# Substitutions in a minibinder against a Malvaceae Bet v I/Major latex protein domain-containing protein

Target, a Bet v I/Major latex protein domain-containing protein: MLKRVGFIFFALFSCYMGMIESQKWKHLTNELEVNVAASKVWELYRYLGISKLAAQELKNMIQSVDVLKGDGGVGTIIKFTFVPGNSSYTEKFSVIDDLKRVKVTKGLEGGCLAMGCSVEIVGFDIIERTHNSCIIKSDIAYAVKKEFKANNPKPDIQLLADFAQVAKRVLETQHGHGV

Starting minibinder: MTENTKNAIRILLIMDAIEEIKKHLRLIEEVRKAGGPEEAEKLFKKLKSEIPKLVDATIDAAKNVP

Here is the predicted structure of the unmutated complex.
Amino acid sequence: MLKRVGFIFFALFSCYMGMIESQKWKHLTNELEVNVAASKVWELYRYLGISKLAAQELKNMIQSVDVLKGDGGVGTIIKFTFVPGNSSYTEKFSVIDDLKRVKVTKGLEGGCLAMGCSVEIVGFDIIERTHNSCIIKSDIAYAVKKEFKANNPKPDIQLLADFAQVAKRVLETQHGHGV
Amino acid sequence: MTENTKNAIRILLIMDAIEEIKKHLRLIEEVRKAGGPEEAEKLFKKLKSEIPKLVDATIDAAKNVP
């Protein structure tokens, strides 16, 4: 029993080491200009707001979003369930930097990881342009497992682009012109 | 990616490596509690010997963030 725990211990550590040592980063990006102050857009993105809004506004693509852990701060874990097929994507909020308006999440399960990616990391950057406009920059950094390279799996940057379009539409209607 | 986003990803990678070490330390403690103090010490020595390699790999991954 104790020798099996020791074997599992080294197998898990070796798997993590293999993942981190084999990183050849790939990158996808999307940018969208929004005619709303960066602070207003950041309030939507910094916690759970954008995820809940997207699930509400994109029901043709998103069946649900579930908070598995946390309240929207760092360490929060959420799960998206998609339509059709009930595929899913689970992520952890790993960095929230209010001063720089940067949020980074790490994929835990599903999404590109289910297709043979070894890591999927999402970055959001809310870049002030004027006091009443900003850019939503969405980035995905990912790597593909050696045995899956021929499959060329890719994360879904279009989903993040759709999130940004929802944010733009909703905020410009409610807040963007003077609030 | 902006430099701010690259740095945030670098922080994530470093914190994940730290969490991996902490997970293995917790497992070693559970082995010790289960009546395996000699096995726990063996696992701890092995983990300790692997940490420099983990640190080097983590720094390399962080340097190469796109």

All structures were modeled, and every binding outcome is a prediction drawn from scoring the modeled interface, not a measurement.

## Round 1: Aspartate in place of Leu12

Aspartate in place of binder Leu12 was inferior to the parent, here the starting design, by the score. Leucine had rested against the target's strand residues Ser94, Lys106 and Ile121. Aspartate made only a hydrogen bond to Ser94, apparently poor compensation for the lost packing.

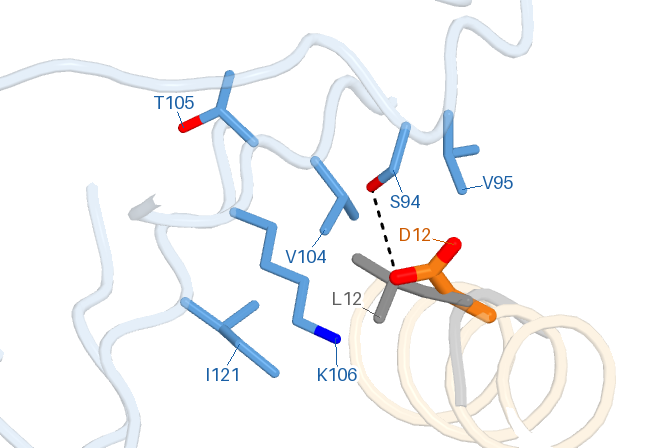
Aspartate (orange) in place of Leu12 (gray), with target residues including Ser94, Lys106 and Ile121 in blue. Each close-up shows one of several predicted models, with close polar atoms joined by dashes; a bond that most other predictions lack is treated as absent in the text.

## Round 2: Asparagine in place of Thr5, lysine in place of Glu50

Together, these substitutions gave a predicted loss. Asparagine touched target Gly123 but lacked threonine's hydrogen bond to target Asp125, while lysine retained glutamate's contact with target Phe13. The missing bond was a plausible cause, although neither substitution was tested alone.

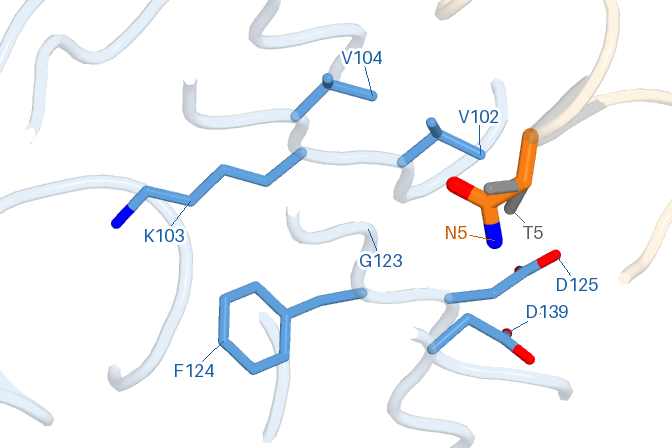
Asparagine in place of Thr5, with target Gly123 and Asp125.

## Round 3: Glutamine in place of Met1

Glutamine at the binder's N-terminus was computed to be strongly unfavorable. It kept methionine's contacts with target His27 and Asp139 and added a hydrogen bond to His27, while binder Thr2 lost target Lys137. These modest changes did not explain so large a loss.

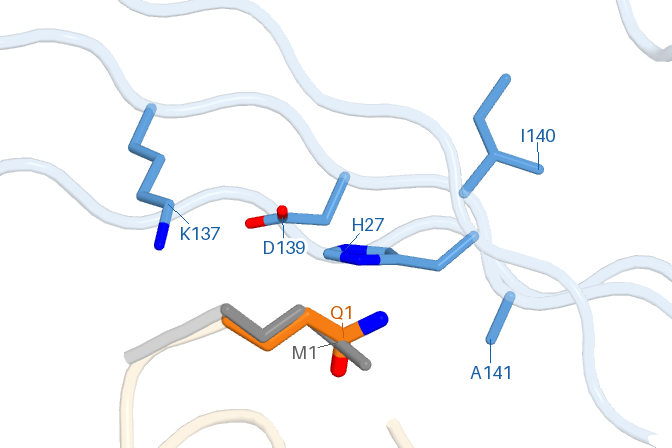
Glutamine in place of Met1, with target His27, Lys137 and Asp139.

## Round 4: Serine in place of Leu54

This substitution in the second helix brought a predicted loss. Leucine had contacted target Phe13, Tyr16 and Met17; serine only grazed target Met19 in a shifted pose. The binder's Leu13 and Ile14 found new contacts, but its His24 and Ile28 lost their packing against target Phe9. Leucine's nonpolar bulk probably helped seat the binder.

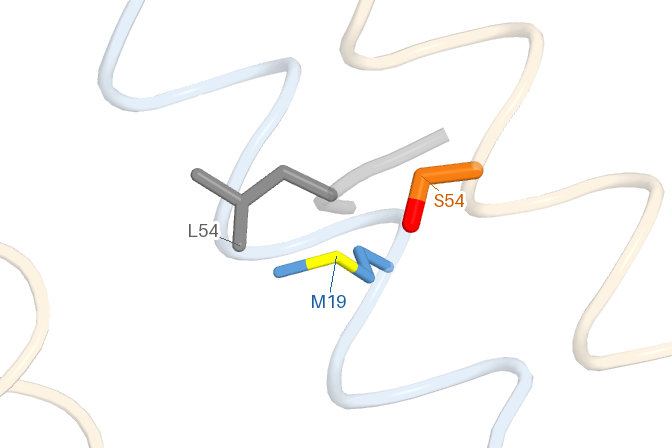
Serine in place of Leu54, with target Met19 and the old binder superimposed on the new pose.

## Round 5: Leucine in place of Ala17

The score was essentially unchanged, and the parent was retained. Alanine's backbone hydrogen bond to target Tyr16 gave way to leucine packing against that residue. Elsewhere, binder Thr58 gained a hydrogen bond to Tyr16 while the binder's Lys46, Leu47 and Ala61 lost contacts, suggesting an even trade.

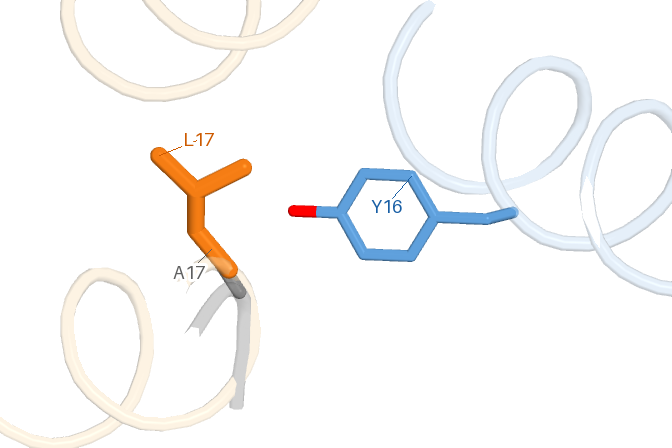
Leucine in place of Ala17, with target Tyr16.

## Round 6: Isoleucine in place of Ala61, tryptophan in place of Pro66

By the score, this pair was inferior to the parent. Isoleucine kept contact with target Ile20 and leaned against target Trp25, but lacked alanine's backbone hydrogen bond to Trp25. Tryptophan met the same target residues as proline: Trp25, His27 and Ala141. The lost bond may have mattered, but the substitutions were not separated.

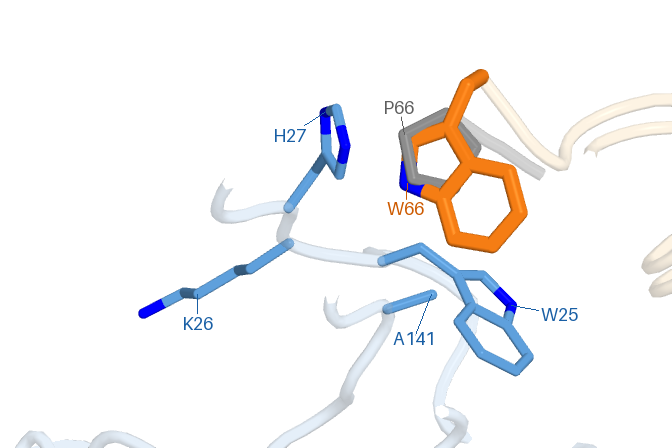
Tryptophan in place of Pro66, with target Trp25, His27 and Ala141.

## Round 7: Aspartate in place of Met1

A large predicted loss followed, and the variant could not be placed reliably on the target. Methionine had lain against target His27 and Asp139. Repulsion from Asp139 was possible, but uncharged glutamine had also fared badly, suggesting a broader need for methionine's nonpolar side chain.

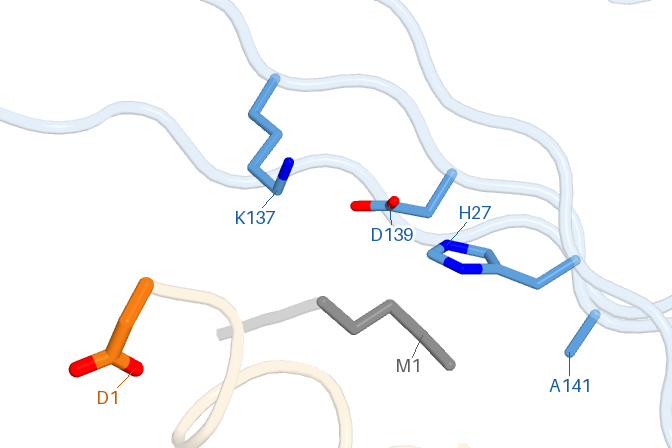
Aspartate in place of Met1, superimposed on the parent's pose, with target His27, Lys137 and Asp139.

## Round 8: Phenylalanine in place of Lys46

This substitution in the second helix was computed to be favorable, and the variant became the parent. Lysine had reached only target Phe10, whereas phenylalanine engaged Phe9, Phe10 and Phe13. Binder Ala57 gained target Ile20 and Glu21, while the binder's Leu47 and Leu54 each ceded some aromatic contact. A broad nonpolar ring probably suited this aromatic helix face better than a flexible, charged chain.

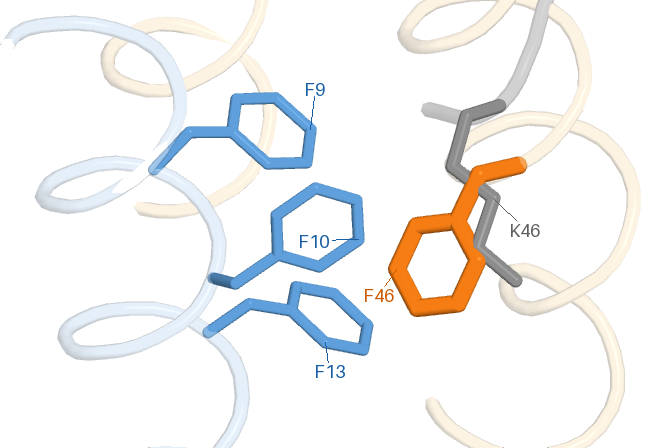
Phenylalanine in place of Lys46, with target Phe9, Phe10 and Phe13.

## Round 9: Arginine in place of Ile9, alanine in place of Asp16

The combination was far inferior to the new parent by the score. Arginine kept isoleucine's contact with target Ile121 and gained target Ala141 and a salt bridge to target Asp139, but lost target Val104. Alanine abolished aspartate's salt bridge to target Lys106, and binder Leu12 also lost that lysine. Either a charge on a nonpolar patch or the broken ion pair could have been responsible.

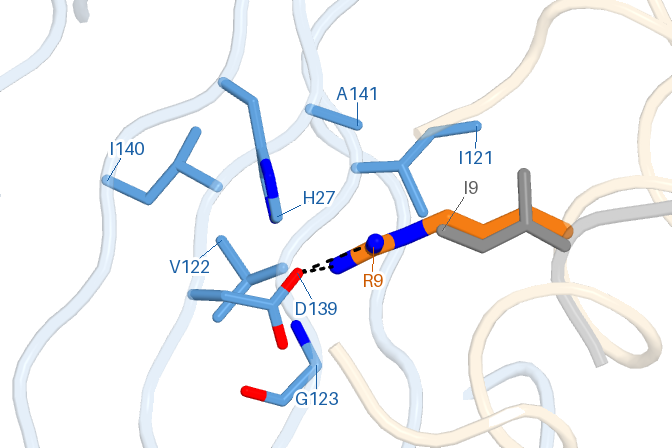
Arginine in place of Ile9, with target Ile121, Asp139 and Ala141.

## Round 10: Methionine in place of Leu13, serine in place of Ala17

Neither a gain nor a loss was predicted, so the parent stayed. Methionine preserved leucine's contact with target Trp25, and serine added a hydrogen bond to target Tyr16 alongside the existing backbone one. Lost packing elsewhere, including that of binder Leu12 against target Ile121, may have offset any benefit.

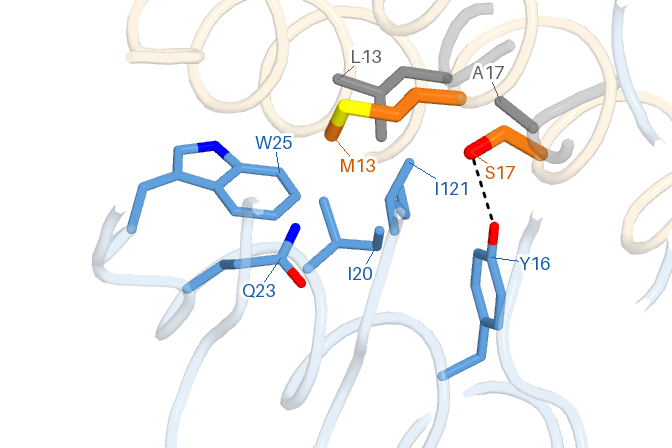
Methionine in place of Leu13 and serine in place of Ala17, with target Tyr16, Ile20 and Trp25.

## Round 11: Tyrosine in place of Lys53

Tyrosine was computed to be neutral and was not adopted. It only brushed target Met17, against which lysine had rested, suggesting that the original contact contributed little.

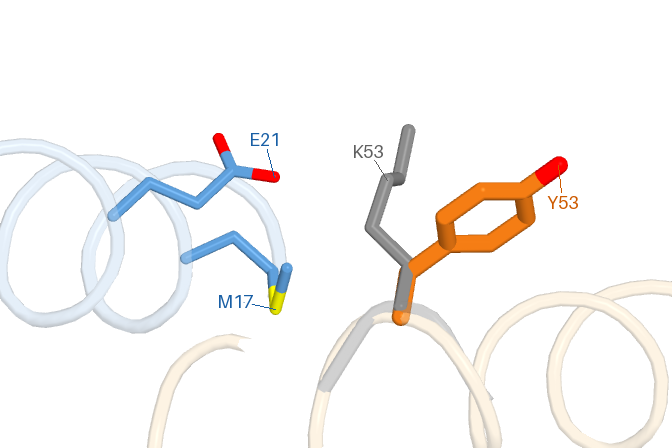
Tyrosine in place of Lys53, with target Met17 and Glu21.

## Round 12: Glutamine in place of Leu12, histidine in place of Phe46

These substitutions were computed to be jointly unfavorable. Glutamine hydrogen-bonded to target Ser94 and stayed against Lys106, but lost Ile121. Histidine retained only Phe10 of the target's aromatic cluster. Both introduced polarity and reduced hydrophobic contact, so either could have contributed.

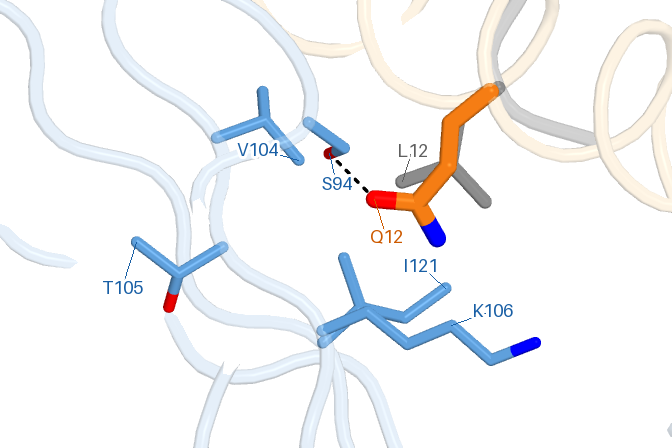
Glutamine in place of Leu12, with target Ser94, Lys106 and Ile121.

## Round 13: Arginine in place of Lys53, glutamine in place of Ala61

This pair produced a predicted gain and was carried forward into a new parent. Arginine kept lysine's contact with target Met17 and added a salt bridge to target Glu21. Glutamine preserved alanine's contacts, including the backbone hydrogen bond to target Trp25, while adding packing against Trp25 and a hydrogen bond to target Gln23.

Binder Ala17 lost its bond to target Tyr16, and binder Ala57 lost Glu21. Adding polar bonds while largely preserving packing probably helped, though neither substitution could be credited alone.

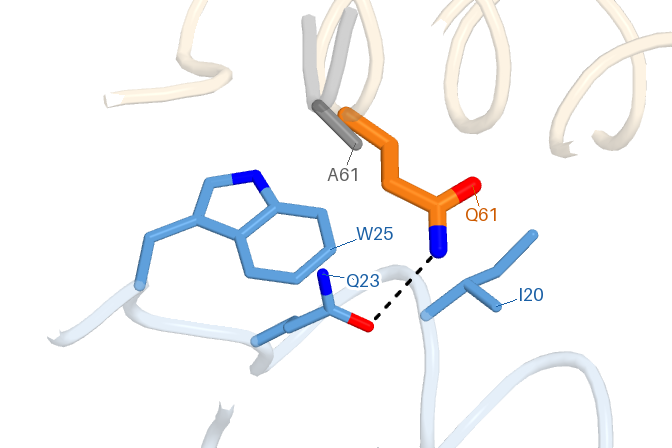
Glutamine in place of Ala61, with target Ile20, Gln23 and Trp25.

## Round 14: Phenylalanine in place of His24, threonine in place of Val31

The variant scored about level with the parent and was set aside. Phenylalanine kept histidine's packing against target Phe9, Leu12 and Phe13 but could not reproduce its hydrogen bonds to the target backbone. Threonine loosened valine's contact with target Val5. Greater hydrophobicity at position 24 may have balanced these losses.

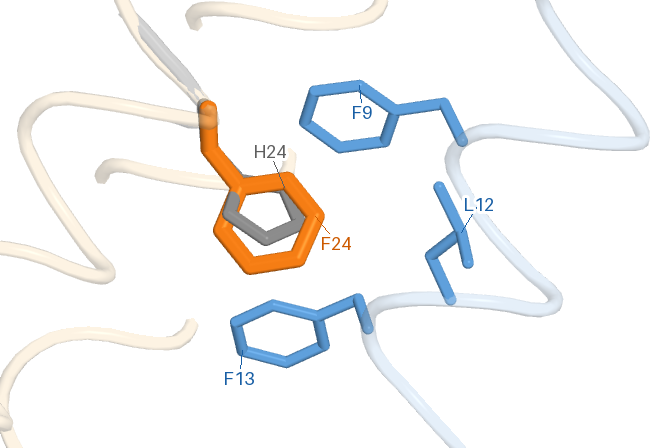
Phenylalanine in place of His24, with target Phe9, Leu12 and Phe13.

## Round 15: Aspartate in place of Val65

A predicted loss accompanied this substitution in the binder's C-terminal loop. Valine had lain against target Trp25, which aspartate scarcely reached, and binder Gln61 lost its packing and hydrogen bond with target Gln23. A carboxylate was probably a poor partner for the indole ring, and new first-helix contacts with target Val95 and Val104 did not compensate.

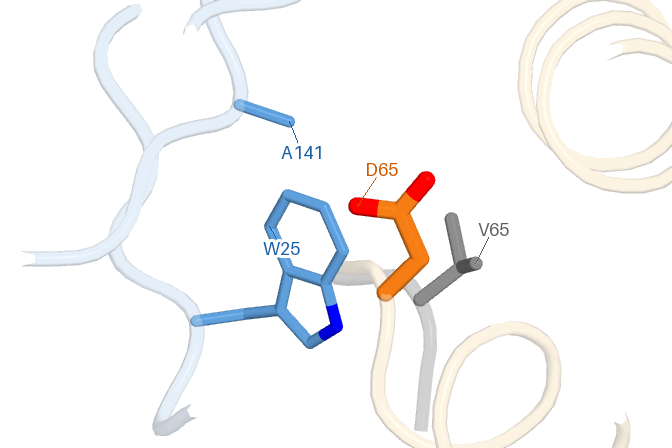
Aspartate in place of Val65, with target Trp25 and Ala141.

## Round 16: Leucine in place of Phe46

Leucine proved inferior by the score. It only skimmed target Phe10, whereas phenylalanine had spanned Phe9, Phe10 and Phe13; binder Leu43 also lost Phe10. Hydrophobicity alone thus seemed insufficient, and the ring's reach and flat shape probably mattered.

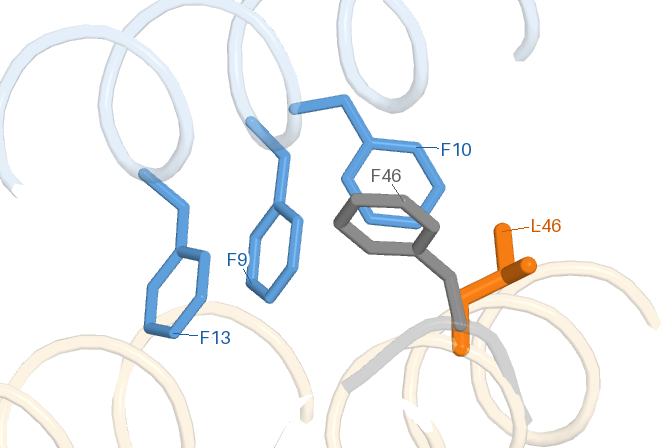
Leucine in place of Phe46, with target Phe9, Phe10 and Phe13.

## Round 17: Leucine in place of Glu39

No appreciable change was predicted, and the parent was kept. Glutamate had made no persistent target contact. Leucine reached target Leu2, but this contact near the target's N-terminus apparently added little.

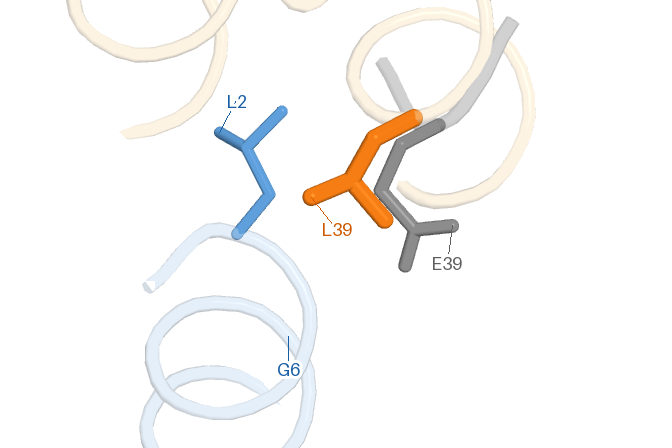
Leucine in place of Glu39, with target Leu2 and Gly6.

## Round 18: Leucine in place of Glu39 and of Val65

The pair was computed to be neutral and was not retained. Binder Leu39 again reached target Leu2, and binder Leu65 maintained valine's contact with target Trp25, although binder Pro66 lost target Ala141. Because Leu39 alone had been neutral, position 65 appeared to tolerate a larger nonpolar residue.

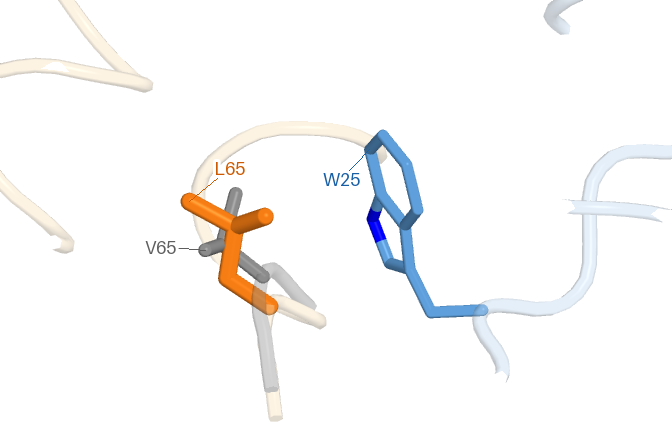
Leucine in place of Val65, with target Trp25.

## Final design and target preferences

The best design came from round 13 and carried phenylalanine in place of Lys46, arginine in place of Lys53 and glutamine in place of Ala61. It was superior to the starting design by the score, and its interface was modeled with confidence.

Final sequence: MTENTKNAIRILLIMDAIEEIKKHLRLIEEVRKAGGPEEAEKLFKFLKSEIPRLVDATIDQAKNVP

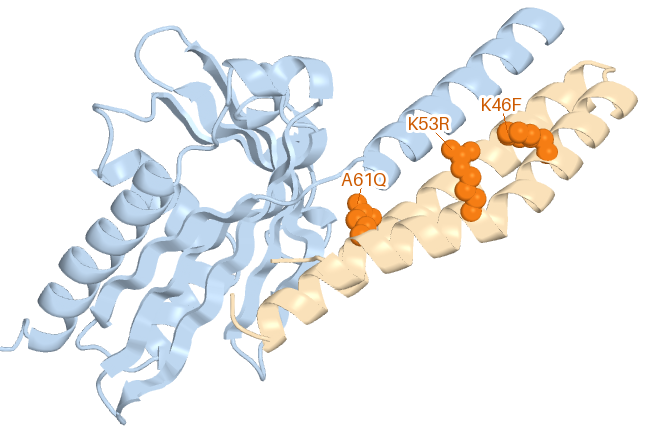
The final complex, with the target in pale blue, the binder in pale orange and the substituted side chains as orange spheres.

Along the target's helical surface, the predictions favored phenylalanine at binder position 46, against Phe9, Phe10 and Phe13, and leucine at 54, against Tyr16 and Met17. As a pair, they favored arginine at 53 and glutamine at 61, bonding to target Glu21 and Gln23. Target Trp25 was best served by a nonpolar residue at binder position 65.

On the target's strands, the predictions favored keeping binder Met1 beside His27 and Asp139, and binder Leu12 against Ser94 and Lys106. Less certainly, since they changed only in pairs, they supported the binder's hydrogen-bonding Thr5, nonpolar Ile9 and acidic Asp16. Binder positions 17 and 39 appeared tolerant.

The predictions argued against the polar or charged replacements tried at binder positions 1, 12, 54 and 65, and against a smaller side chain at 46. New polar bonds accompanied a predicted gain only where the existing nonpolar packing was largely preserved.